# Designing a nanobody against a Closterium globin

The target is a globin domain-containing protein from the Closterium peracerosum-strigosum-littorale complex.

Target sequence: MGSLGSSGAAEFILPSEQVQLIKDSFKAKIQADVPYHAMTLFINLFKIVPEAKGLISMTRDYTGPMRENKALQAHATTVLKKVVNIATNLDKEKQVEMYRTSLATLGGRHIGYGVKLKHAAKLRDAFVLTIANAMGDTWRGDVEAAWIAAYDAIEQMFVVGLVGLAAPK

Starting nanobody, numbered sequentially along the chain: QVQLVESGGGLVQPGGSLRLSCAASGFALSSAWNYWVRQAPGKGPEWLSHMSAKNGSKKYTDSVKGRFTISRDNAKNTLYLQMNSLKPDDTAVYYCVAIVRIRSLNVYWGQGTQVTVSS

Structure prediction before any mutation:
Amino acid sequence: MGSLGSSGAAEFILPSEQVQLIKDSFKAKIQADVPYHAMTLFINLFKIVPEAKGLISMTRDYTGPMRENKALQAHATTVLKKVVNIATNLDKEKQVEMYRTSLATLGGRHIGYGVKLKHAAKLRDAFVLTIANAMGDTWRGDVEAAWIAAYDAIEQMFVVGLVGLAAPK
Amino acid sequence: QVQLVESGGGLVQPGGSLRLSCAASGFALSSAWNYWVRQAPGKGPEWLSHMSAKNGSKKYTDSVKGRFTISRDNAKNTLYLQMNSLKPDDTAVYYCVAIVRIRSLNVYWGQGTQVTVSS
Repeated sequence: MGSLGSSGAAEFILPSEQVQLIKDSFKAKIQADVPYHAMTLFINLFKIVPEAKGLISMTRDYTGPMRENKALQAHATTVLKKVVNIATNLDKEKQVEMYRTSLATLGGRHIGYGVKLKHAAKLRDAFVLTIANAMGDTWRGDVEAAWIAAYDAIEQMFVVGLVGLAAPK
Repeated sequence: QVQLVESGGGLVQPGGSLRLSCAASGFALSSAWNYWVRQAPGKGPEWLSHMSAKNGSKKYTDSVKGRFTISRDNAKNTLYLQMNSLKPDDTAVYYCVAIVRIRSLNVYWGQGTQVTVSS
């Protein structure tokens, strides 16, 4: 089957070199304690946009120390693992085509939760801060560019669904 | 200010053709994902086609594939939908939509242009 024009997936495909930088830096700085970094992501999100606590059932009425919120920890861990799994496979065209569909579906589900485009923008800020903090002195140049490119691709595929523009099956 | 303005709609007989235009201002269409969406009476919005930002790749829903062609003139900052072999079922309001990153992701819709295919 030839391309009927270029595939839409092609715009989200990252060079294998960038994907390798993500794999190596994740293994070096994050893999040993994914739950910790996932919680840091949500803590950073709540610092940046406090109303996000009200959008998440696990935090809406929670009054204790956030790092002790086990329900949020489980959810946050799932989120970060999914982002990393997708990011580390963005050099594979068949995988990217599948992610376009699955991320658009996921984005569409978040409409019902009250998630808006502005919340997605703030989650991007929280994600970048979280990964930068985890990388420390190694957050520079090509590593930074690779993580941002991966997240921006994932965000756009998700947002297509969040705003109701997912292609029909 | 960001604006999308559709034009080129009208009344046409079955088998006829129309070319829709969407003039964009406030951002470059070449930096955005561009879409055509239609809404027929009594139905929800239907995605028809998109053109990606960087490589200009195109995709079409099955019902319009081979009949409709999306294109973009970057110099005029205008998106087009060439519609051939029109059928009564193509009757709808047609919308131009763009997703573009201006600091954060933004979604813009045009006002729509009516297309009526009737004998």

All structures and binding outcomes here are computed predictions, and none has been measured.

## CDR3 and the contacts near the target's N-terminus

Design 1 makes the binder substitution N106→Q, which is predicted to be inconsequential for binding. In this CDR3 position, asparagine and glutamine both only graze target L117, so the longer amide appears to find nothing new. Binder S52 loses its hydrogen bond to target E11 at no evident cost. The starting sequence remains the template, the best design so far and the base for the next.

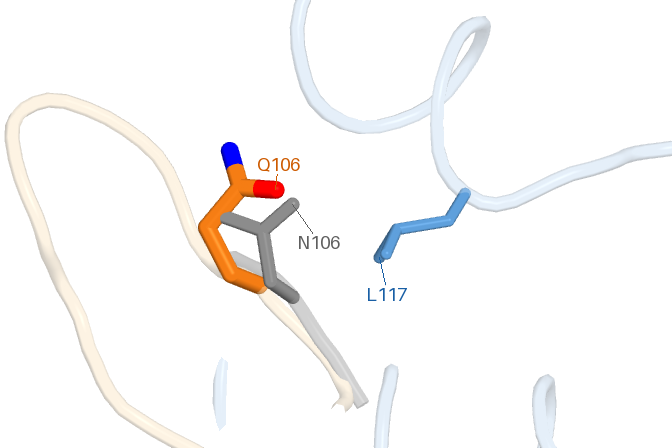
N106→Q beside target L117, with the old side chain gray, the new one orange and the target's residues blue. The close-ups each come from a single predicted structure, whose polar contacts are dashed; the text goes by what most predictions agree on, which may be fewer bonds.

Design 2, S30→N + W33→S + N55→S, is modelled as an affinity-enhancing change. In CDR1, position 30 has no steady target contact before or after. Binder W33 hydrogen-bonds to target E11 and lies against E11, F12 and Q156, whereas serine only brushes Q156. In CDR2, N55 skims target S6, S7, A10 and E11, while S55 forms a hydrogen bond to the backbone of S7. The bond from binder S52 to target E11 disappears. Smaller side chains may let the loops settle against the target, but no substitution can be credited alone. All three enter the template.

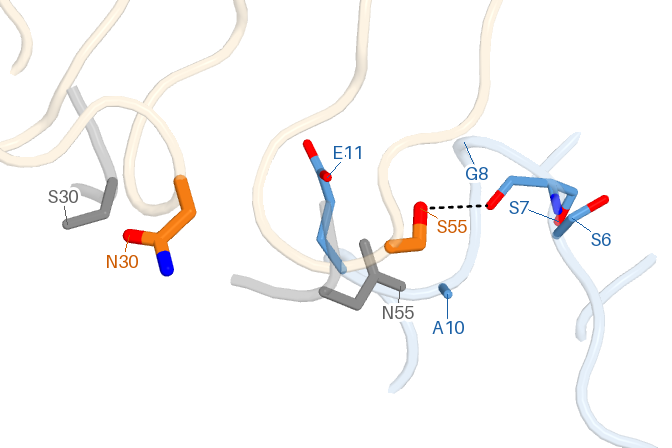
N55→S and S30→N, with target S6, S7, G8, A10 and E11.

Design 3, V107→S, is set against the template, and its predicted binding is far inferior. Valine in CDR3 rests against target V163, while serine only grazes target L117. The pose shifts: binder I99 leaves target V160 and L165, and binder S57 loses its bond to the backbone of target S6. Binder W47 now meets target V163, and binder S52 and S55 bond to target E11, without making up the loss. A small polar group probably cannot hold this hydrophobic patch, and V107 stays.

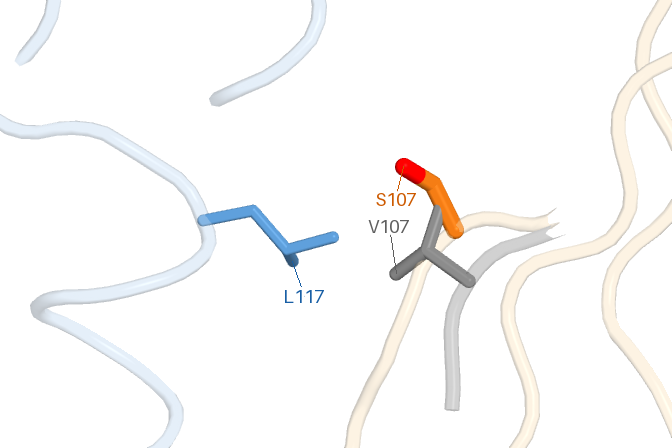
V107→S near target L117, with the old binder laid onto the new pose.

## CDR2 and neighboring CDR1

Carrying K58→T, design 4 forms an interaction expected to be stronger than the template's. Neither lysine nor threonine at this CDR2 position touches the target steadily, so the contacts do not explain the gain. Threonine's preference for β-strands might steady the edge of the loop. T58 joins the template.

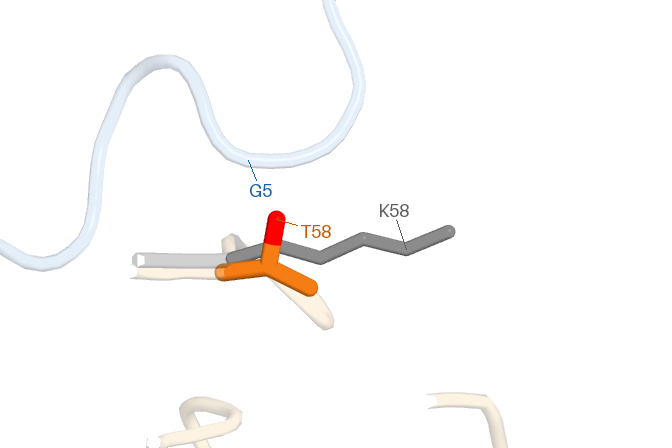
K58→T, shown with target G5.

Design 5 tests S33→Y, and the prediction for binding is strongly unfavorable. Where serine only brushes target Q156, tyrosine hydrogen-bonds to target E11 and leans against E11 and F12, much as the original tryptophan does. Meanwhile, binder W47 and S55 lose their hydrogen bonds to the backbones of target L165 and S7, respectively. A bulky ring here seems to gain local contacts at the expense of the fit elsewhere. The template keeps S33.

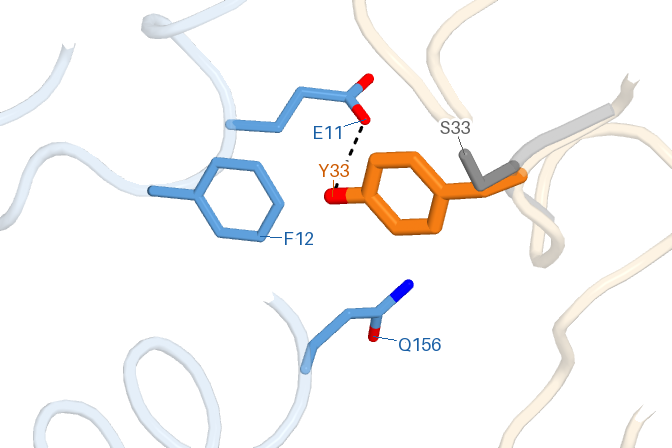
S33→Y among target E11, F12 and Q156.

Design 6, K54→N, gives a binder that is likely looser than the template. Binder K54 makes a backbone hydrogen bond to target E11, while asparagine has no steady contact. Its neighbors let go too: binder S55 loses its bond to the backbone of target S7, and binder S57 loses both its contact with target S7 and its bond to the backbone of target G8. Since the original bond uses the main chain, the side chain may matter through loop shape. K54 is retained.

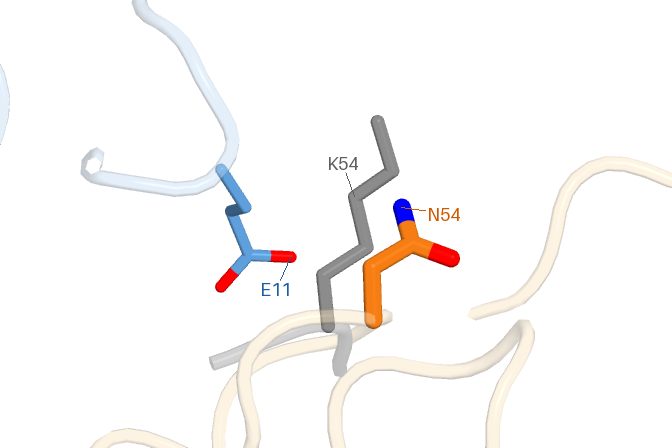
K54→N beside target E11.

Design 7, K54→Q, is predicted to be very harmful to binding. Glutamine also gives up the backbone bond to target E11, the same contacts of binder S55 and S57 vanish, and this time the pose shifts. Being closer to lysine in length does not help. Both amides remove a positive charge near an acidic target residue, which may contribute to both results. The template is unchanged.

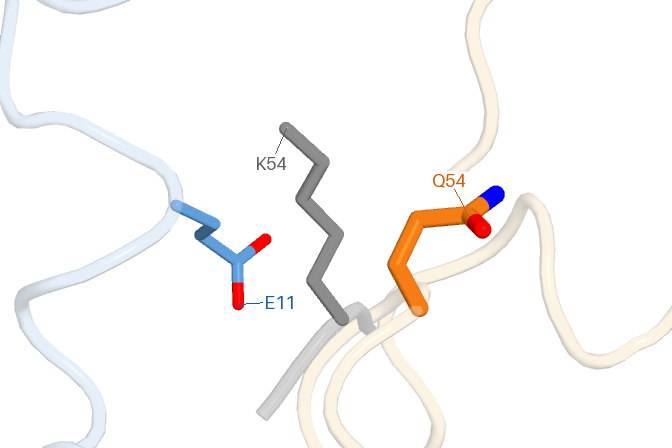
K54→Q beside target E11.

Design 8, K59→M, is computed to be an affinity-reducing change. Lysine lies along target A167, whereas methionine only skims A167 and R100 of the target. Binder V97, I99 and V107 gain contacts with target L165, Q156 and L117, respectively, but binder K54 loses its backbone bond to target E11. Any relief from removing a positive charge near target R100 seems outweighed by a poorer seating of CDR2. K59 stays.

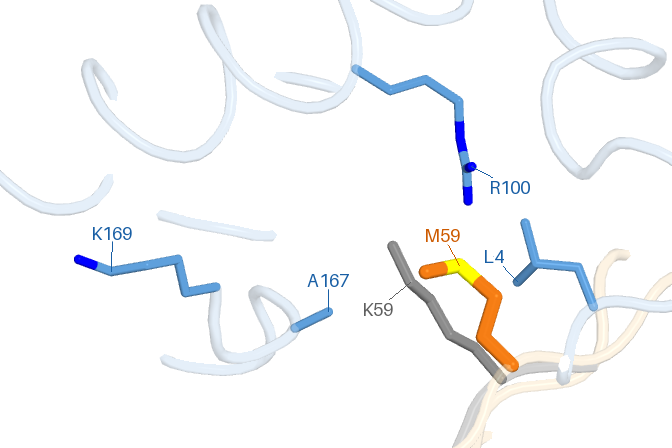
K59→M with target L4, R100, A167 and K169.

## CDR3 against the target's helices

Design 9, S55→E + S104→G + L105→H, is compared with the template, and its modelled binding is far inferior. In the template, S55 bonds to the backbone of target S7, S104 grazes target A121, and L105 nestles against target E155, Q156 and V159. The variant cannot be placed reliably, so its contacts are unknown. An added charge, a more flexible loop and the loss of leucine's hydrophobic surface are all plausible causes that cannot be separated here. None of these substitutions is kept.

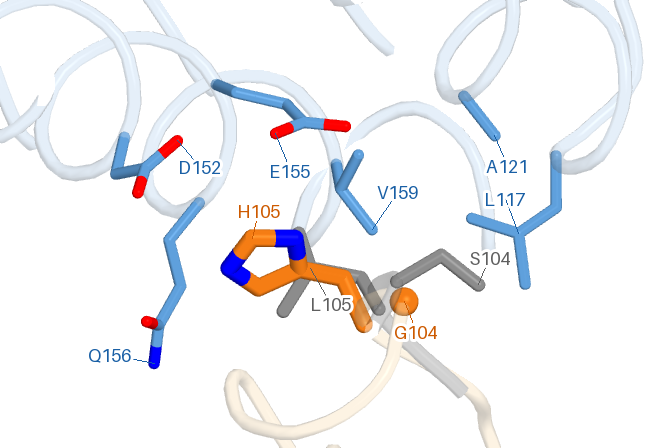
L105→H and S104→G laid onto the earlier design's pose, with target A121, E155, Q156 and V159 among the residues drawn.

With V107→F, design 10 is expected to interact much more weakly than the template. Valine sits against target V163, but the phenylalanine variant has no dependable position on the target. The ring is probably too large for the available space. Taken with the serine result, this suggests that position 107 needs both a nonpolar surface and a modest size. Valine remains.

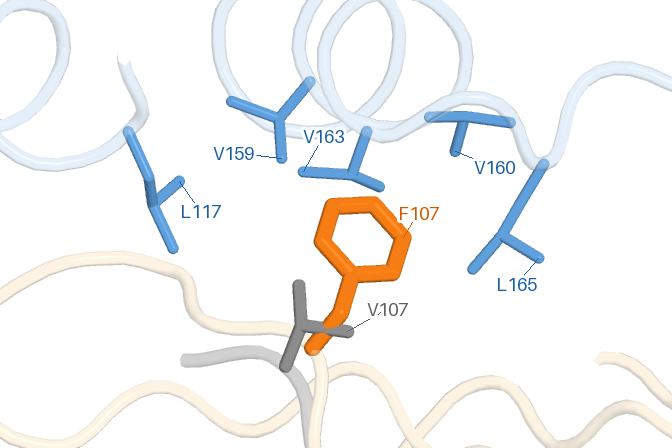
V107→F laid onto the earlier design's pose, with target L117, V159, V160, V163 and L165.

Design 11 examines L105→I, and the computed effect on binding is unfavorable. Isoleucine meets the same target residues as leucine, namely E155, Q156 and V159, while binder S57 loses its bond to the backbone of target G8. The local contacts do not explain the decline, though branching closer to the main chain may fit this helix less well. L105 is kept.

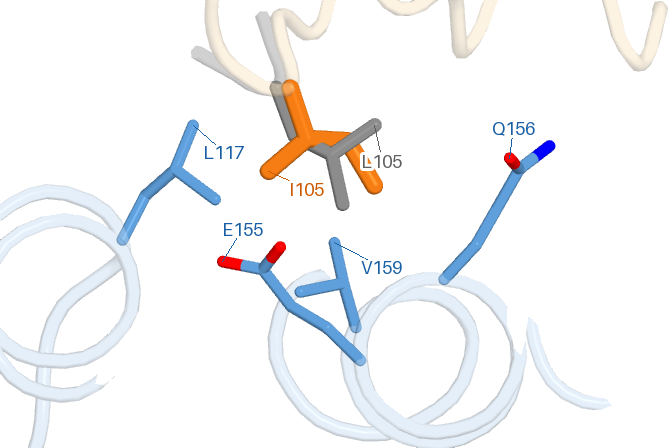
L105→I with target L117, E155, Q156 and V159.

Design 12, N106→T, is predicted to bind more loosely than the template. Threonine makes the same glancing contact with target L117 as asparagine, so the interface offers no explanation. Because glutamine is tolerated in design 1, the loop may accept an amide more readily than a β-branched residue. The template retains N106.

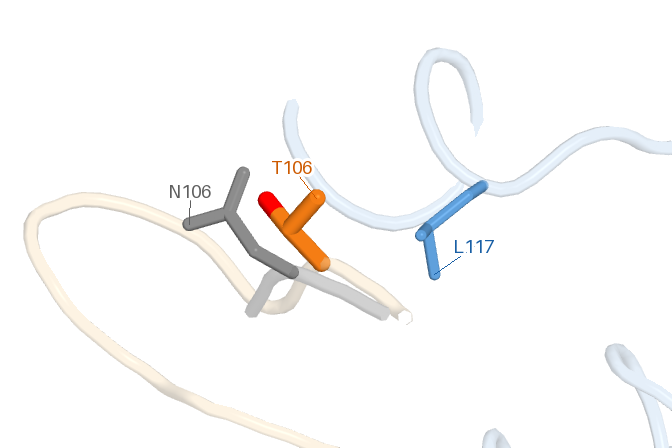
N106→T beside target L117.

## The target's N-terminal loop and acidic helix face

Design 13, S57→Y, is predicted to be beneficial for binding. Serine in CDR2 touches target S7 and hydrogen-bonds to the backbone of target G8, whereas tyrosine spreads across target G5, S7 and G8. Glycines leave the main chain exposed, which plausibly suits a flat ring. Binder V97 also gains contact with target L165. The improvement comes despite losing serine's hydrogen bond, along with those from binder S55 and R101 to the backbones of target S7 and D152. Y57 enters the template.

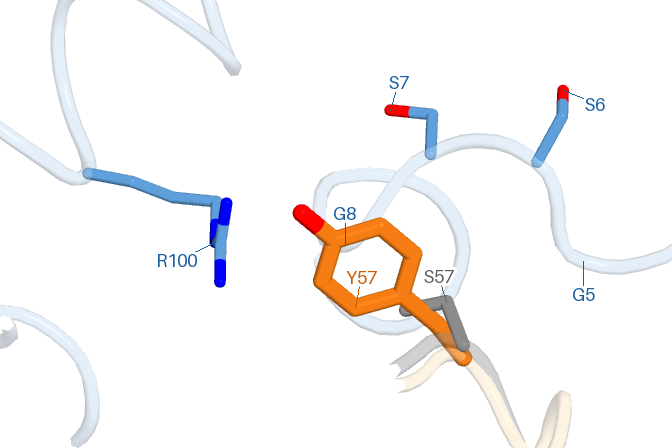
S57→Y with target G5, S6, S7, G8 and R100.

Design 14, Y35→N + S55→H + Y57→S, is modelled as a strongly affinity-reducing change. In the template, Y35 of CDR1 rests against target L165, S55 skims target G5, S7 and A10, and Y57 covers the target's N-terminal loop. No trustworthy arrangement emerges for the variant. Reverting position 57 undoes the preceding gain, and shrinking position 35 may uncover target L165, but each substitution's share is unknown. The template stands.

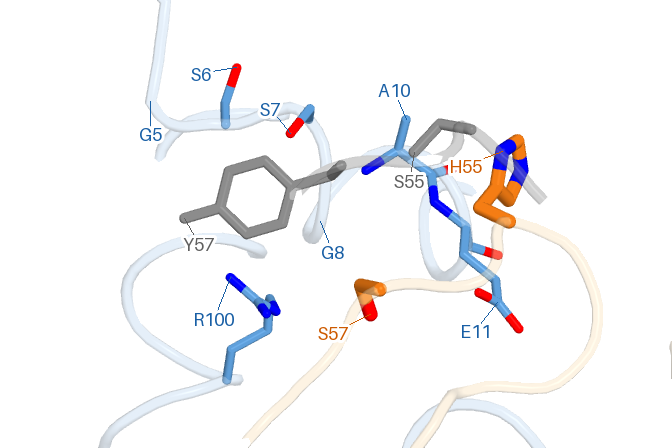
S55→H and Y57→S with target G5, S6, S7, G8, A10, E11 and R100.

Design 15, R101→K, is weighed against the template, and its predicted binding is inferior. Arginine in CDR3 lies against target D152 and forms salt bridges with target D152 and E155. Lysine keeps only the bridge to D152 and is still close to the like charge of target R124. New hydrogen bonds from binder S52 and the backbone of binder S55 to target E11 do not compensate. Arginine's broad guanidinium group probably spans the acidic pair better than lysine's amine, and R101 stays.

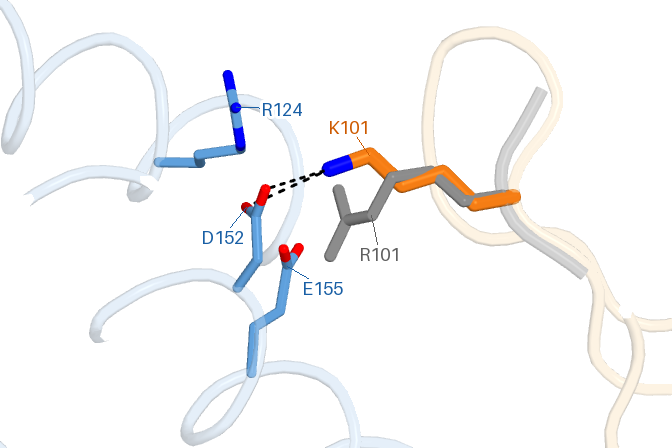
R101→K among target R124, D152 and E155.

Carrying Y57→S + S104→P + N106→T, design 16 forms an interaction computed to be far weaker than the template's. Binder Y57 lies over target G5, S7 and G8 in the template, while binder S104 and N106 lightly touch target A121 and L117. The variant's placement is too uncertain to assign contacts. Serine at 57 and threonine at 106 each fare worse in single comparisons, and proline may also distort CDR3, although it is never tested alone. These substitutions are discarded.

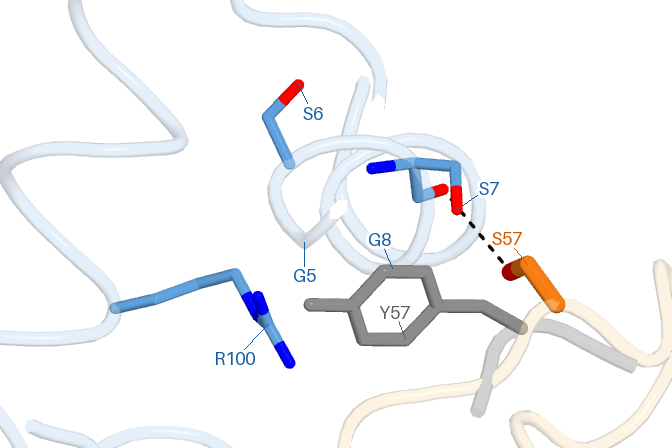
Y57→S with target G5, S6, S7, G8 and R100.

## The whole interface

Design 13 is the best overall, carrying S30→N + W33→S + N55→S + S57→Y + K58→T. It is predicted to bind far better than the starting nanobody, and its interface is modelled with confidence.

Final sequence: QVQLVESGGGLVQPGGSLRLSCAASGFALNSASNYWVRQAPGKGPEWLSHMSAKSGYTKYTDSVKGRFTISRDNAKNTLYLQMNSLKPDDTAVYYCVAIVRIRSLNVYWGQGTQVTVSS

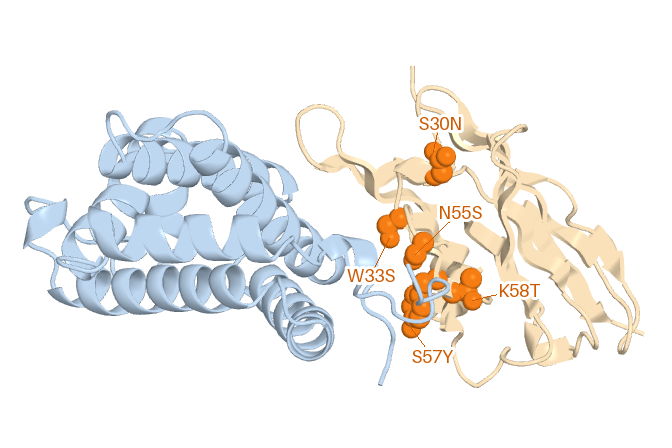
The final complex, with the target pale blue, the binder pale orange and the side chains that differ from the start as orange spheres.

Along the target's helical face, the predictions favor a CDR3 with closely matched charge and shape. Binder position 101 does best with arginine bridging target D152 and E155, position 105 with leucine against target E155, Q156 and V159, and position 107 with a compact, nonpolar valine against target V163. Binder Y35, W47, V97 and I99 gather around target L165, with W47 extending to target A167 and P168 and I99 to target V160 and V163. These appear to supply a hydrophobic seat, though none is tested alone.

Near the target's N-terminus, the predictions favor tyrosine at binder position 57, lying over the glycine-rich loop, and a CDR2 that keeps the backbone bonds from A53 and K54 to target E11. They also favor lysine at binder positions 54 and 59, threonine at 58 and a small serine at 33.

The substitutions to avoid, on these predictions, are tyrosine at 33, neutral amides at 54, methionine at 59, threonine at 106, and either serine or phenylalanine at 107. Even the conservative R101→K and L105→I lower predicted binding, so these positions seem to need a particular side-chain shape as well as suitable chemistry.